# Editing a nanobody against a RelE/ParE family toxin

The target is a type II toxin-antitoxin system RelE/ParE family toxin from a Hyphomicrobiales bacterium.

Target sequence: MKVVLHPGVRSDLESILEWLASERPAAIEPLLRHIDEAIARLSAWPGVAPPVEFGSDIRVVALTRHPYRIFYRVARDAIQILHIRHTSRAPWEGGR

Starting nanobody, numbered sequentially along the chain: QVQLQESGGGLVQAGGSLRLSCAASGTIFRVAIMGWYRQAPGKEREFVAAIRRLVSTDYADSVKGRFTISRDNAKNTVYLQMNSLKPEDTAVYYCAVGDGFGLGRIYEAYWGQGTQVTVSS

Predicted starting complex, target first:
């Protein structure tokens, strides 16, 4: 499936990479690789992760070795990546 | 809006060198990937090299050790130094800028018009 990045992803990445460059620079390359691999899996298997809540069209997948989650939506012909957020950040409030 | 202009292509003998340039105009966000892709006749466009403006570089296995990507942030320009060129490097080389995580995948890219590189044996 086609992958589309929502504008919020760019802002998320800017914040994440700036913080890691200061605090844990060695984690940058592994994180980027694992995000890329996770998105590739979502492109192949769009329904692999559960909705954030019953009836929501927003799904969440946690990265295995990083404290980050990918929020996404399955559209007709594309996977829309909505946000990449740290697990300790405020919960997603829903897609409406 | 970003506009990209490639230059530096041409005809060269095998073993020779070329330096490609990609000048970007317009706004480029801080975490943008800028990269080079190539397309030979009858083949799909393939990744060659990429650089993220803040952090790192990556290369296709087929060009590692022969090609070097670099940047001049003051000029919004990315360079591809191509050494030890082989006939299989013959292609149209495209510059791109866009979003991404791993350097080999680029999303929502703006593309240049391309510059021809021809390597004769």
């Amino acid at each position: 499936m086609k992958v589309v990045l929502h504008p919020g992803v760019r802002s998320d990445l800017e914040s994440i990479l700036e913080w890691l460059a200061s605090e844990r620079p060695a984690a940058i390359e592994p994180l980027l690789r694992h995000i890329d691999e996770a998105i590739a899996r979502l492109s192949a298997w769009p329904g692999v992760a559960p909705p954030v809540e019953f009836g929501s069209d927003i799904r969440v997948v946690a990265l295995t070795r990083h404290p980050y989650r990918i929020f996404y939506r399955v559209a007709r012909d594309a996977i829309q990546i909505l946000h990449i957020r740290h697990t300790s950040r405020a919960p997603w409030e829903g897609g409406r | 809006q970003v506009q990209l202009q490639e230059s530096g292509g041409g005809l060269v003998q095998a073993g020779g060198s070329l330096r490609l340039s990609c000048a970007a105009s317009g706004t480029i966000f801080r975490v943008a990937i800028m990269g080079w892709y190539r397309q030979a006749p009858g083949k799909e466009r393939e990744f060659v090299a990429a650089i993220r403006r803040l952090v790192s570089t990556d290369y296709a296995d087929s060009v590692k050790g022969r090609f070097t990507i670099s940047r001049d942030n003051a000029k919004n320009t990315v360079y591809l130094q191509m050494n030890s060129l082989k006939p299989e490097d013959t292609a149209v080389y495209y510059c791109a800028v866009g979003d991404g995580f791993g350097l080999g995948r680029i999303y929502e890219a703006y593309w240049g018009q391309g510059t021809q590189v021809t390597v004769s044996s």

Every structure and binding outcome here is a model's prediction, and none is a laboratory measurement.

## Round 1: arginine 30 to phenylalanine, phenylalanine 101 to tyrosine, tyrosine 107 to serine

The binder's Arg30, in CDR1, forms a salt bridge with the target's Glu18. In CDR3, Phe101 sits among the target's Leu5, Val9, Leu13, Ile35, Asp36, Ile39 and Ile84, while Tyr107 covers Val3 and Leu5.

Predicted affinity falls sharply, and the model cannot place the variant reliably. Losing a charge pair, shrinking an aromatic and pushing a hydroxyl into a greasy pocket could each contribute.

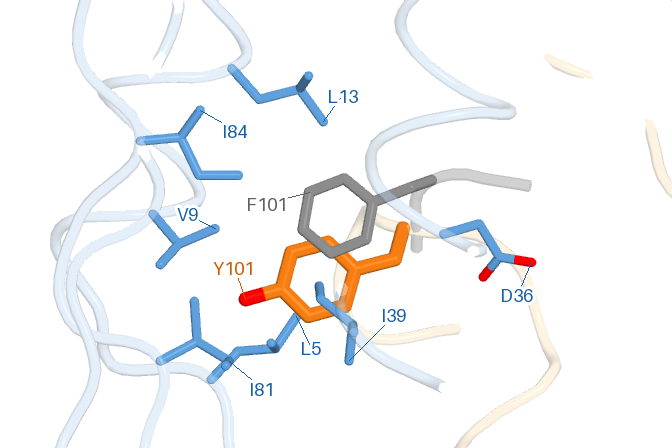
Phenylalanine 101 to tyrosine, overlaid on the earlier pose near Leu5, Leu13 and Ile39, with the old side chain gray, the new one orange and target residues blue. Here and below, any dashes link polar atoms that lie close in one sampled model; the text follows the consensus of the predictions, so the two can differ.

## Round 2: phenylalanine 29 to asparagine, valine 55 to serine, phenylalanine 101 to asparagine, tyrosine 107 to phenylalanine

Phe29 leans on the target's Arg10, and Val55, in CDR2, on its Ile28. Phe101 fills the pocket, with Tyr107 nearby.

Computed binding goes far down, with no dependable pose. Three hydrophobic side chains turn polar at once, which probably suits the pocket especially poorly.

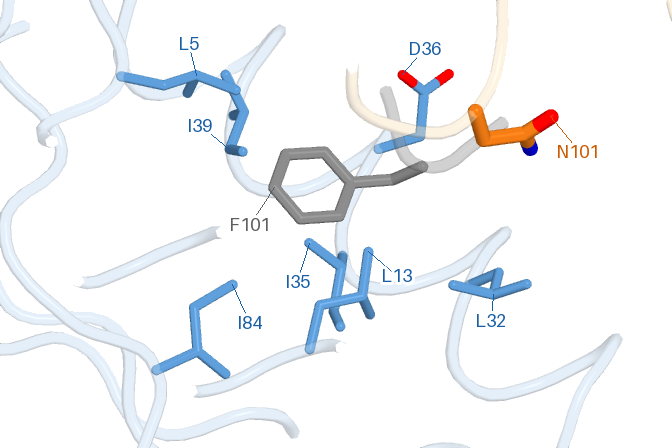
Phenylalanine 101 to asparagine, overlaid on the earlier pose near Leu13, Ile35 and Ile39.

## Round 3: glutamate 108 to asparagine

The binder's Glu108, in CDR3, only grazes the target's Leu5.

Predicted affinity rises substantially, and this variant becomes the incumbent. Asn108 hydrogen bonds to the backbone of Leu5, on a strand. A short, neutral amide can both donate and accept hydrogen bonds, so it likely suits this backbone better than a longer, charged carboxylate.

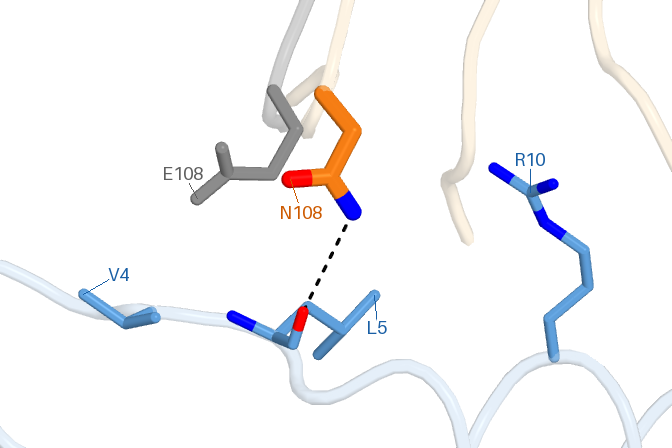
Glutamate 108 to asparagine, beside Val4, Leu5 and Arg10.

## Round 4: phenylalanine 29 to glutamine, valine 31 to isoleucine, serine 56 to isoleucine, aspartate 99 to glutamate

Phe29 touches the target's Arg10, which Asp99 holds in a salt bridge. Val31 rests against the target's Leu13 and Glu14, and Ser56 hydrogen bonds to its Glu29.

The set is computed to be strongly unfavorable. Gln29, Ile31 and Glu99 keep their predecessors' partners, while Ile56 trades the hydrogen bond for contact with Ile28. That trade may matter, but the contacts hardly explain so large a drop.

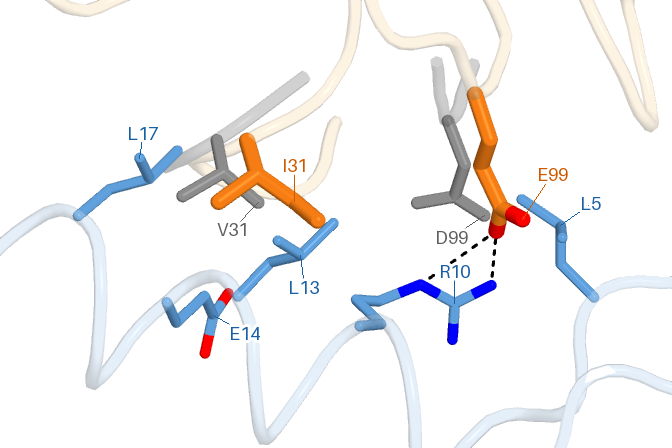
Valine 31 to isoleucine and aspartate 99 to glutamate, near Arg10, Leu13 and Glu14.

## Round 5: phenylalanine 29 to serine, alanine 32 to asparagine, leucine 54 to tryptophan

Phe29 lies against the target's Arg10. Ala32 in CDR1 and Leu54 in CDR2 have no consistent partner.

Computed binding goes up, and all three edits enter the incumbent. Trp54 spreads over the target's Leu17, Glu18, Ala21 and Ile28. Ser29 keeps Arg10 and adds a hydrogen bond to Glu14, while Asn32 brushes Arg10. The binder's Val55 now meets Glu29, and Ser56 gains a backbone hydrogen bond to it. A broad ring covering a largely nonpolar patch is a plausible benefit, though no edit can be credited alone.

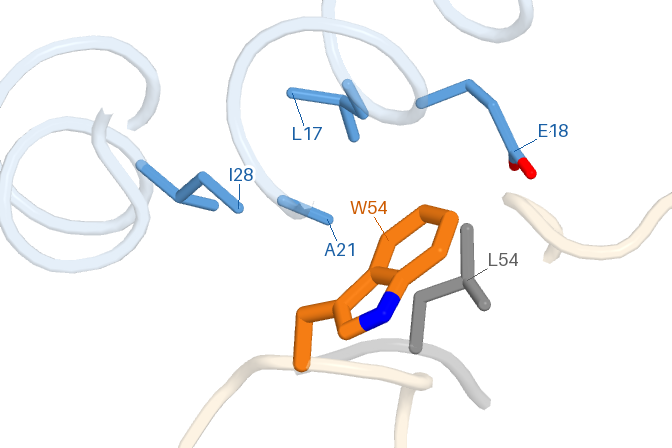
Leucine 54 to tryptophan, with Leu17, Glu18, Ala21 and Ile28.

## Round 6: tryptophan 54 to leucine, phenylalanine 101 to valine, asparagine 108 to glutamate

Trp54 covers its helical patch, Phe101's pocket now includes the target's Leu32, and Asn108 bonds to the Leu5 backbone.

Predicted affinity is much lower, and the pose is uncertain. Two adopted edits are undone, and valine is probably too short to fill the pocket.

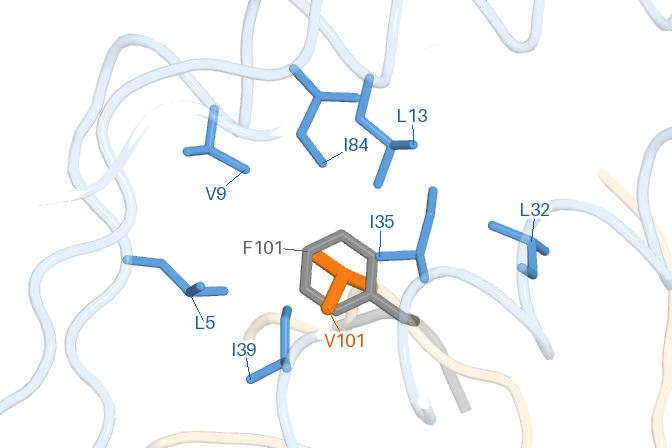
Phenylalanine 101 to valine, among Leu5, Leu13, Ile35 and Ile39.

## Round 7: glycine 102 to glutamine

The binder's Gly102, next to Phe101, lightly touches the target's Leu32 and Asp36.

This single edit sends computed binding steeply down and leaves no trustworthy pose. There may be no room for a side chain against that helix, or the loop may need glycine's backbone freedom to seat Phe101.

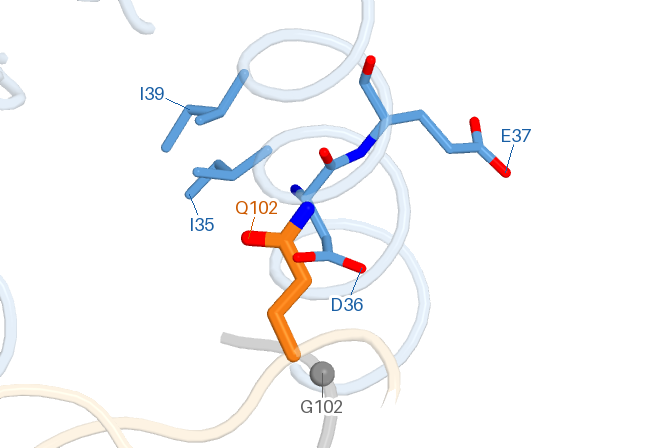
Glycine 102 to glutamine, overlaid on the earlier pose near Ile35, Asp36 and Ile39.

## Round 8: arginine 52 to isoleucine

In the incumbent, Arg52 of CDR2 lies against the target's Leu32.

Predicted affinity falls a long way. Ile52 still reaches Leu32, and the binder's Arg105 settles against Asp36. However, Ser29 loses the target's Arg10 and Glu14, and Arg30 loses its salt bridge with Glu18. A short, branched replacement seems to disturb how neighboring CDR1 sits, even though the local contact survives.

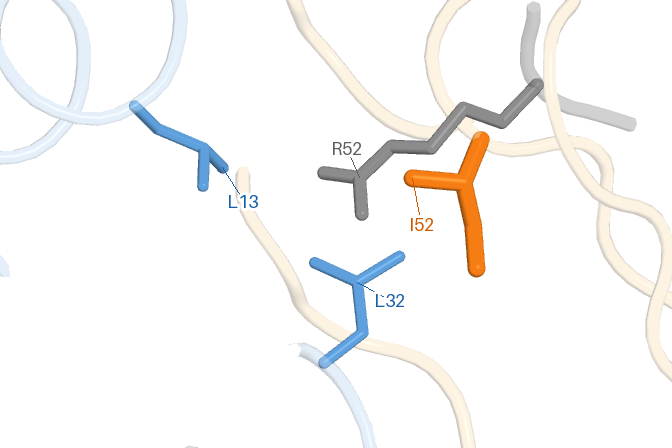
Arginine 52 to isoleucine, beside Leu13 and Leu32.

## Round 9: arginine 30 to histidine, arginine 105 to proline, tyrosine 107 to proline

Arg30 pairs with the target's Glu18, Arg105 skims its Asp36, and Tyr107 covers its Val3 and Leu5.

The combination is computed to be highly unfavorable, with no reliable placement. Two prolines could distort CDR3, and mostly neutral histidine is a weak substitute in a salt bridge.

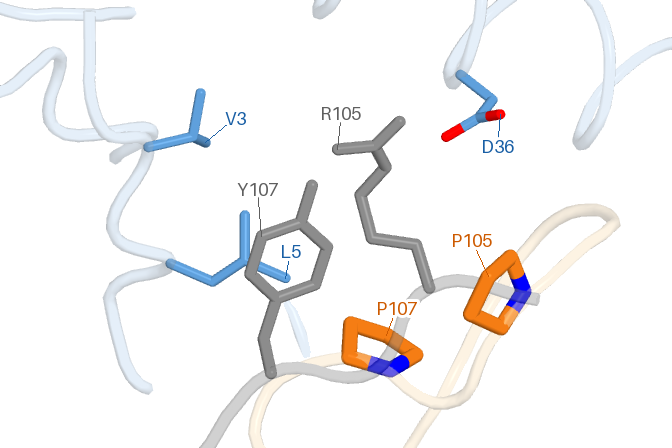
Tyrosine 107 to proline and arginine 105 to proline, overlaid on the earlier pose near Val3, Leu5 and Asp36.

## Round 10: serine 29 to arginine, arginine 52 to lysine, aspartate 99 to glycine, phenylalanine 101 to leucine

Ser29 and Asp99 both engage the target's Arg10, and Ser29 also bonds to Glu14. Arg52 and Phe101 both touch its Leu32.

Computed binding drops heavily, and the model finds no convincing arrangement. Removing Arg10's acidic partner while placing a positive charge nearby could be costly, as could losing the pocket's ring.

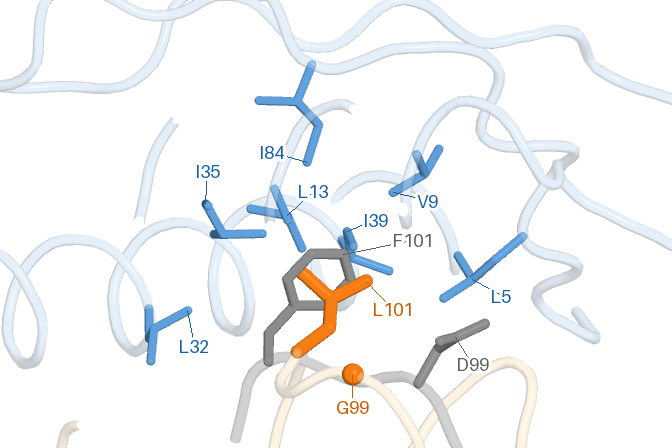
Phenylalanine 101 to leucine and aspartate 99 to glycine, near Leu5, Leu13 and Ile35.

## Round 11: serine 56 to lysine, phenylalanine 101 to methionine, tyrosine 107 to tryptophan

Ser56 bonds to the target's Glu29 through both backbone and side chain. Phe101 occupies the pocket, and Tyr107 lies over Val3 and Leu5.

Predicted affinity is far lower. Lys56 keeps only the backbone bond, and Trp107 touches Val3 and Ile39. Met101 reaches Leu13, Leu32, Ile35 and Asp36 but misses Leu5, Val9, Ile39 and Ile84, suggesting that a flexible chain fills the pocket less completely than a ring.

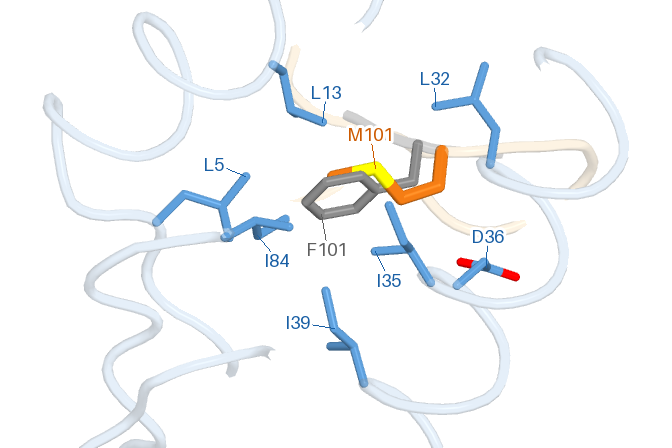
Phenylalanine 101 to methionine, among Leu13, Leu32, Ile35 and Asp36.

## Round 12: valine 31 to phenylalanine, asparagine 32 to isoleucine, serine 56 to glycine

Val31 nestles against the target's Leu13, Glu14 and Leu17. Asn32 brushes its Arg10, and Ser56 holds its Glu29.

Computed binding goes down markedly. Ile32 meets Arg10 and Leu13, but Phe31 and Gly56 make no lasting contact, and Ser29 loses its bond to Glu14. The ring may be too bulky for valine's niche.

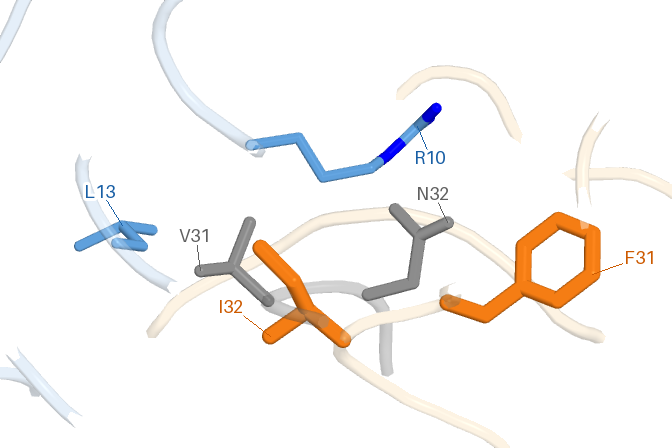
Valine 31 to phenylalanine and asparagine 32 to isoleucine near Arg10 and Leu13, with the old binder overlaid on the new pose.

## Round 13: valine 31 to tyrosine, tryptophan 54 to glycine, glycine 100 to leucine, phenylalanine 101 to leucine

Val31 and Trp54 share the target's Leu17. Gly100 just reaches its Leu5 and Leu13, beside Phe101 in the pocket.

Predicted affinity falls steeply, and the binder shifts. Leu100 takes over part of the pocket, leaving Leu101 with a backbone hydrogen bond to Asp36. Tyr31 moves onto Leu17 and Ile28, Gly54 disengages, and Ser29 and Arg30 lose their partners. New contacts, including a salt bridge from the binder's Arg52 to Asp36, apparently cannot compensate.

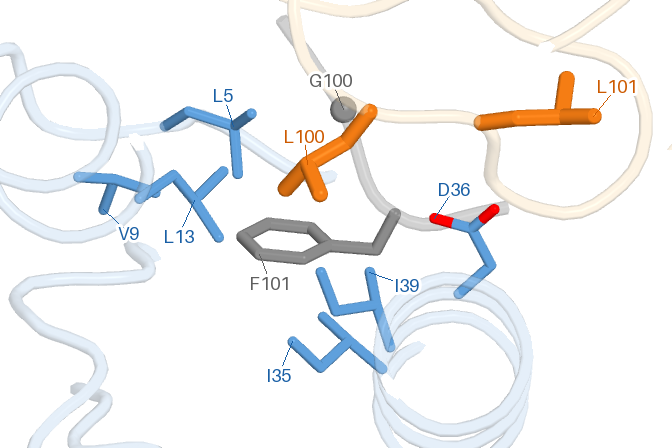
Phenylalanine 101 to leucine and glycine 100 to leucine near Leu5, Ile35 and Asp36, with the old binder overlaid on the new pose.

## Round 14: serine 56 to asparagine, phenylalanine 101 to lysine, glycine 102 to lysine

Ser56 bonds to the target's Glu29, Phe101 is enclosed by the pocket, and Gly102 skims Leu32 and Asp36.

These edits are computed to be very unfavorable, and the pose is unresolved. Burying a charge among hydrocarbon side chains is generally expensive, and position 102 again receives a long side chain.

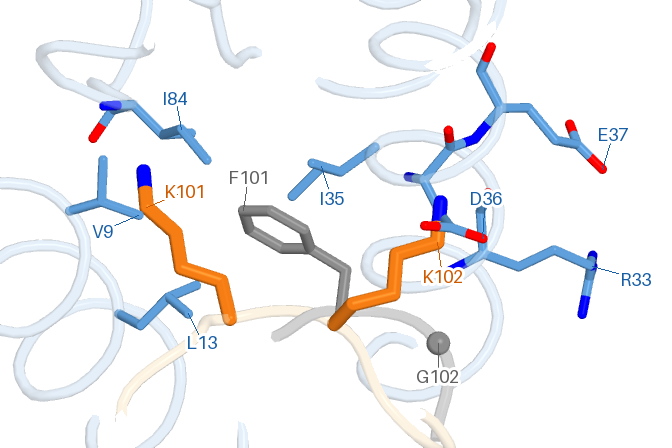
Phenylalanine 101 to lysine and glycine 102 to lysine, overlaid on the earlier pose near Leu13, Ile35 and Asp36.

## Round 15: serine 29 to glycine, valine 31 to asparagine, valine 55 to leucine, aspartate 99 to threonine

Ser29, Val31 and Asp99 line the target helix running from Arg10 to Leu17, while Val55 touches the target's Glu29.

Predicted affinity is considerably lower. Gly29 only grazes Arg10, Asn31 keeps just Leu17, Leu55 comes away, and Thr99 touches Leu5 instead of pairing with Arg10. Trp54 slides off Glu18 and Ala21 toward Glu29 and Leu32. A loosened grip on that helix is a likely cause.

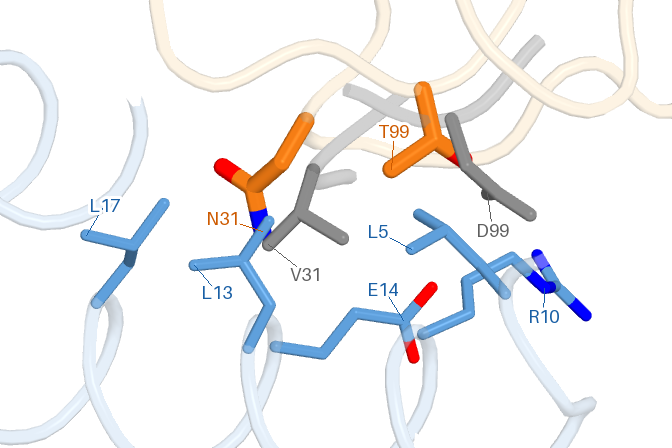
Valine 31 to asparagine and aspartate 99 to threonine, near Leu5, Arg10 and Leu17.

## Round 16: arginine 52 to lysine, arginine 53 to isoleucine, glycine 104 to arginine, isoleucine 106 to leucine

Arg52 rests on the target's Leu32. Arg53 in CDR2, and Gly104 and Ile106 in CDR3, have no regular contact with the target.

Predicted affinity rises, and the incumbent takes all four edits. Lys52 stays on Leu32, preserving a long, positive side chain, and the other three remain out of contact. Val31 loses the target's Leu17, and Phe101 loses Asp36. The contacts do not explain the gain.

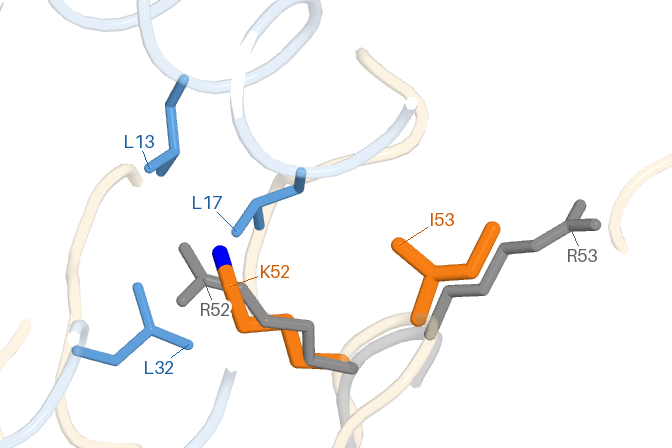
Arginine 52 to lysine and arginine 53 to isoleucine, near Leu13, Leu17 and Leu32.

## Round 17: phenylalanine 101 to tyrosine

Phe101 is surrounded by the target's Leu5, Val9, Leu13, Leu32, Ile35, Ile39 and Ile84.

Computed binding goes sharply down, and no credible pose emerges. The only difference is a hydroxyl, which suggests that the pocket lacks either the room or a hydrogen-bonding partner for it.

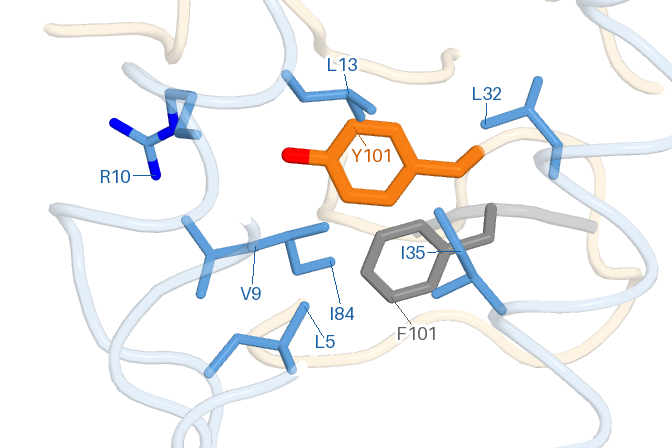
Phenylalanine 101 to tyrosine, overlaid on the earlier pose among Leu5, Val9, Leu13 and Ile84.

## Round 18: serine 56 to lysine, phenylalanine 101 to asparagine, tyrosine 107 to threonine, asparagine 108 to alanine

Ser56 and Asn108 hydrogen bond to the target's Glu29 and Leu5 backbone, respectively. Phe101 and Tyr107 flank Leu5.

Predicted affinity falls drastically, and the binder's position is unclear. Stripping both rings and two hydrogen-bonding side chains probably leaves too little to hold it.

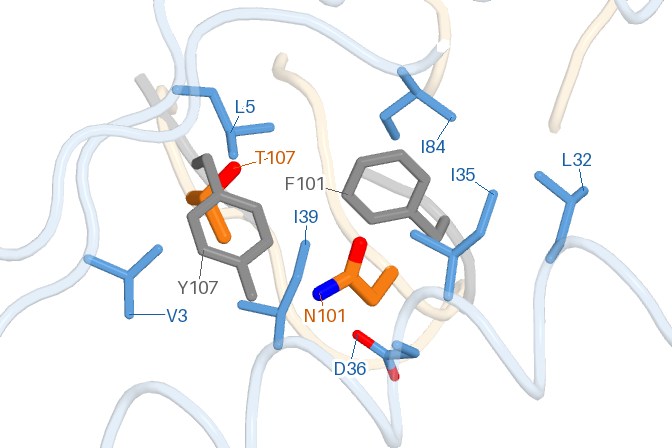
Phenylalanine 101 to asparagine and tyrosine 107 to threonine, overlaid on the earlier pose near Val3, Leu5 and Ile39.

## Round 19: aspartate 99 to glutamate, phenylalanine 101 to methionine, tyrosine 107 to serine

Asp99 pairs with the target's Arg10, Phe101 fills the pocket, and Tyr107 covers Val3 and Leu5.

The set is computed to be strongly unfavorable, without a dependable pose. Glutamate preserves the charge, so the missing rings are likelier causes, though the edits cannot be separated.

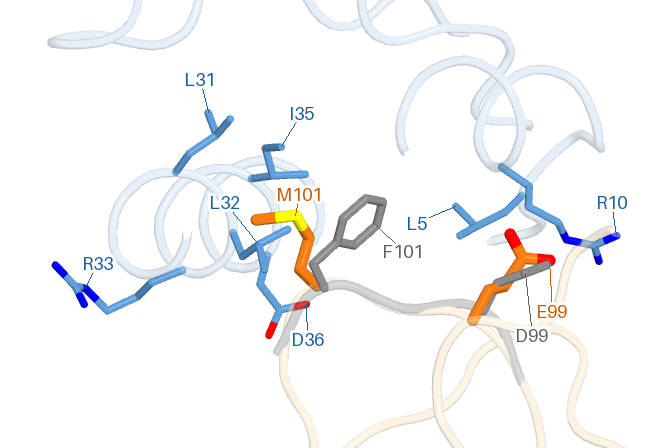
Phenylalanine 101 to methionine and aspartate 99 to glutamate, overlaid on the earlier pose near Arg10, Leu32 and Ile35.

## What this target wants

The best design comes from round 16 and also carries the edits of rounds 3 and 5. Its predicted affinity is far higher than the starting nanobody's, and its interface is modelled with confidence.

Final sequence: QVQLQESGGGLVQAGGSLRLSCAASGTISRVNIMGWYRQAPGKEREFVAAIKIWVSTDYADSVKGRFTISRDNAKNTVYLQMNSLKPEDTAVYYCAVGDGFGLRRLYNAYWGQGTQVTVSS

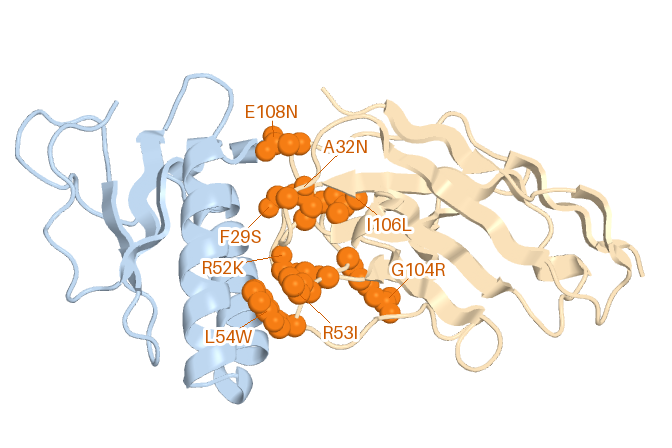
The final complex, with the target pale blue, the binder pale orange and side chains that differ from the start as orange spheres.

The predictions favor phenylalanine at binder position 101, filling the hydrophobic pocket between the target's helices and strands, with glycine beside it at 102. Along the strands, they favor Asn108 bonding to the target's Leu5 backbone, with Tyr107 covering Val3 and Leu5.

On the helices, the favored design spreads Trp54 over the target's Leu17, Glu18, Ala21 and Ile28, and lays a long, positive side chain at 52 against Leu32. Compact valines at 31 and 55 sit against Leu13 and Glu29, respectively. Ser29 bonds to the target's Glu14, Ser56 to its Glu29, and Asp99 pairs with its Arg10. These preferences are less certain, since most come from combined edits.

The clearest things to avoid, each computed to be unfavorable alone, are tyrosine at 101, glutamine at 102, isoleucine at 52 and glutamate at 108. Combined edits also argue against smaller or polar residues at 101, bulky rings at 31 and prolines at 105 and 107.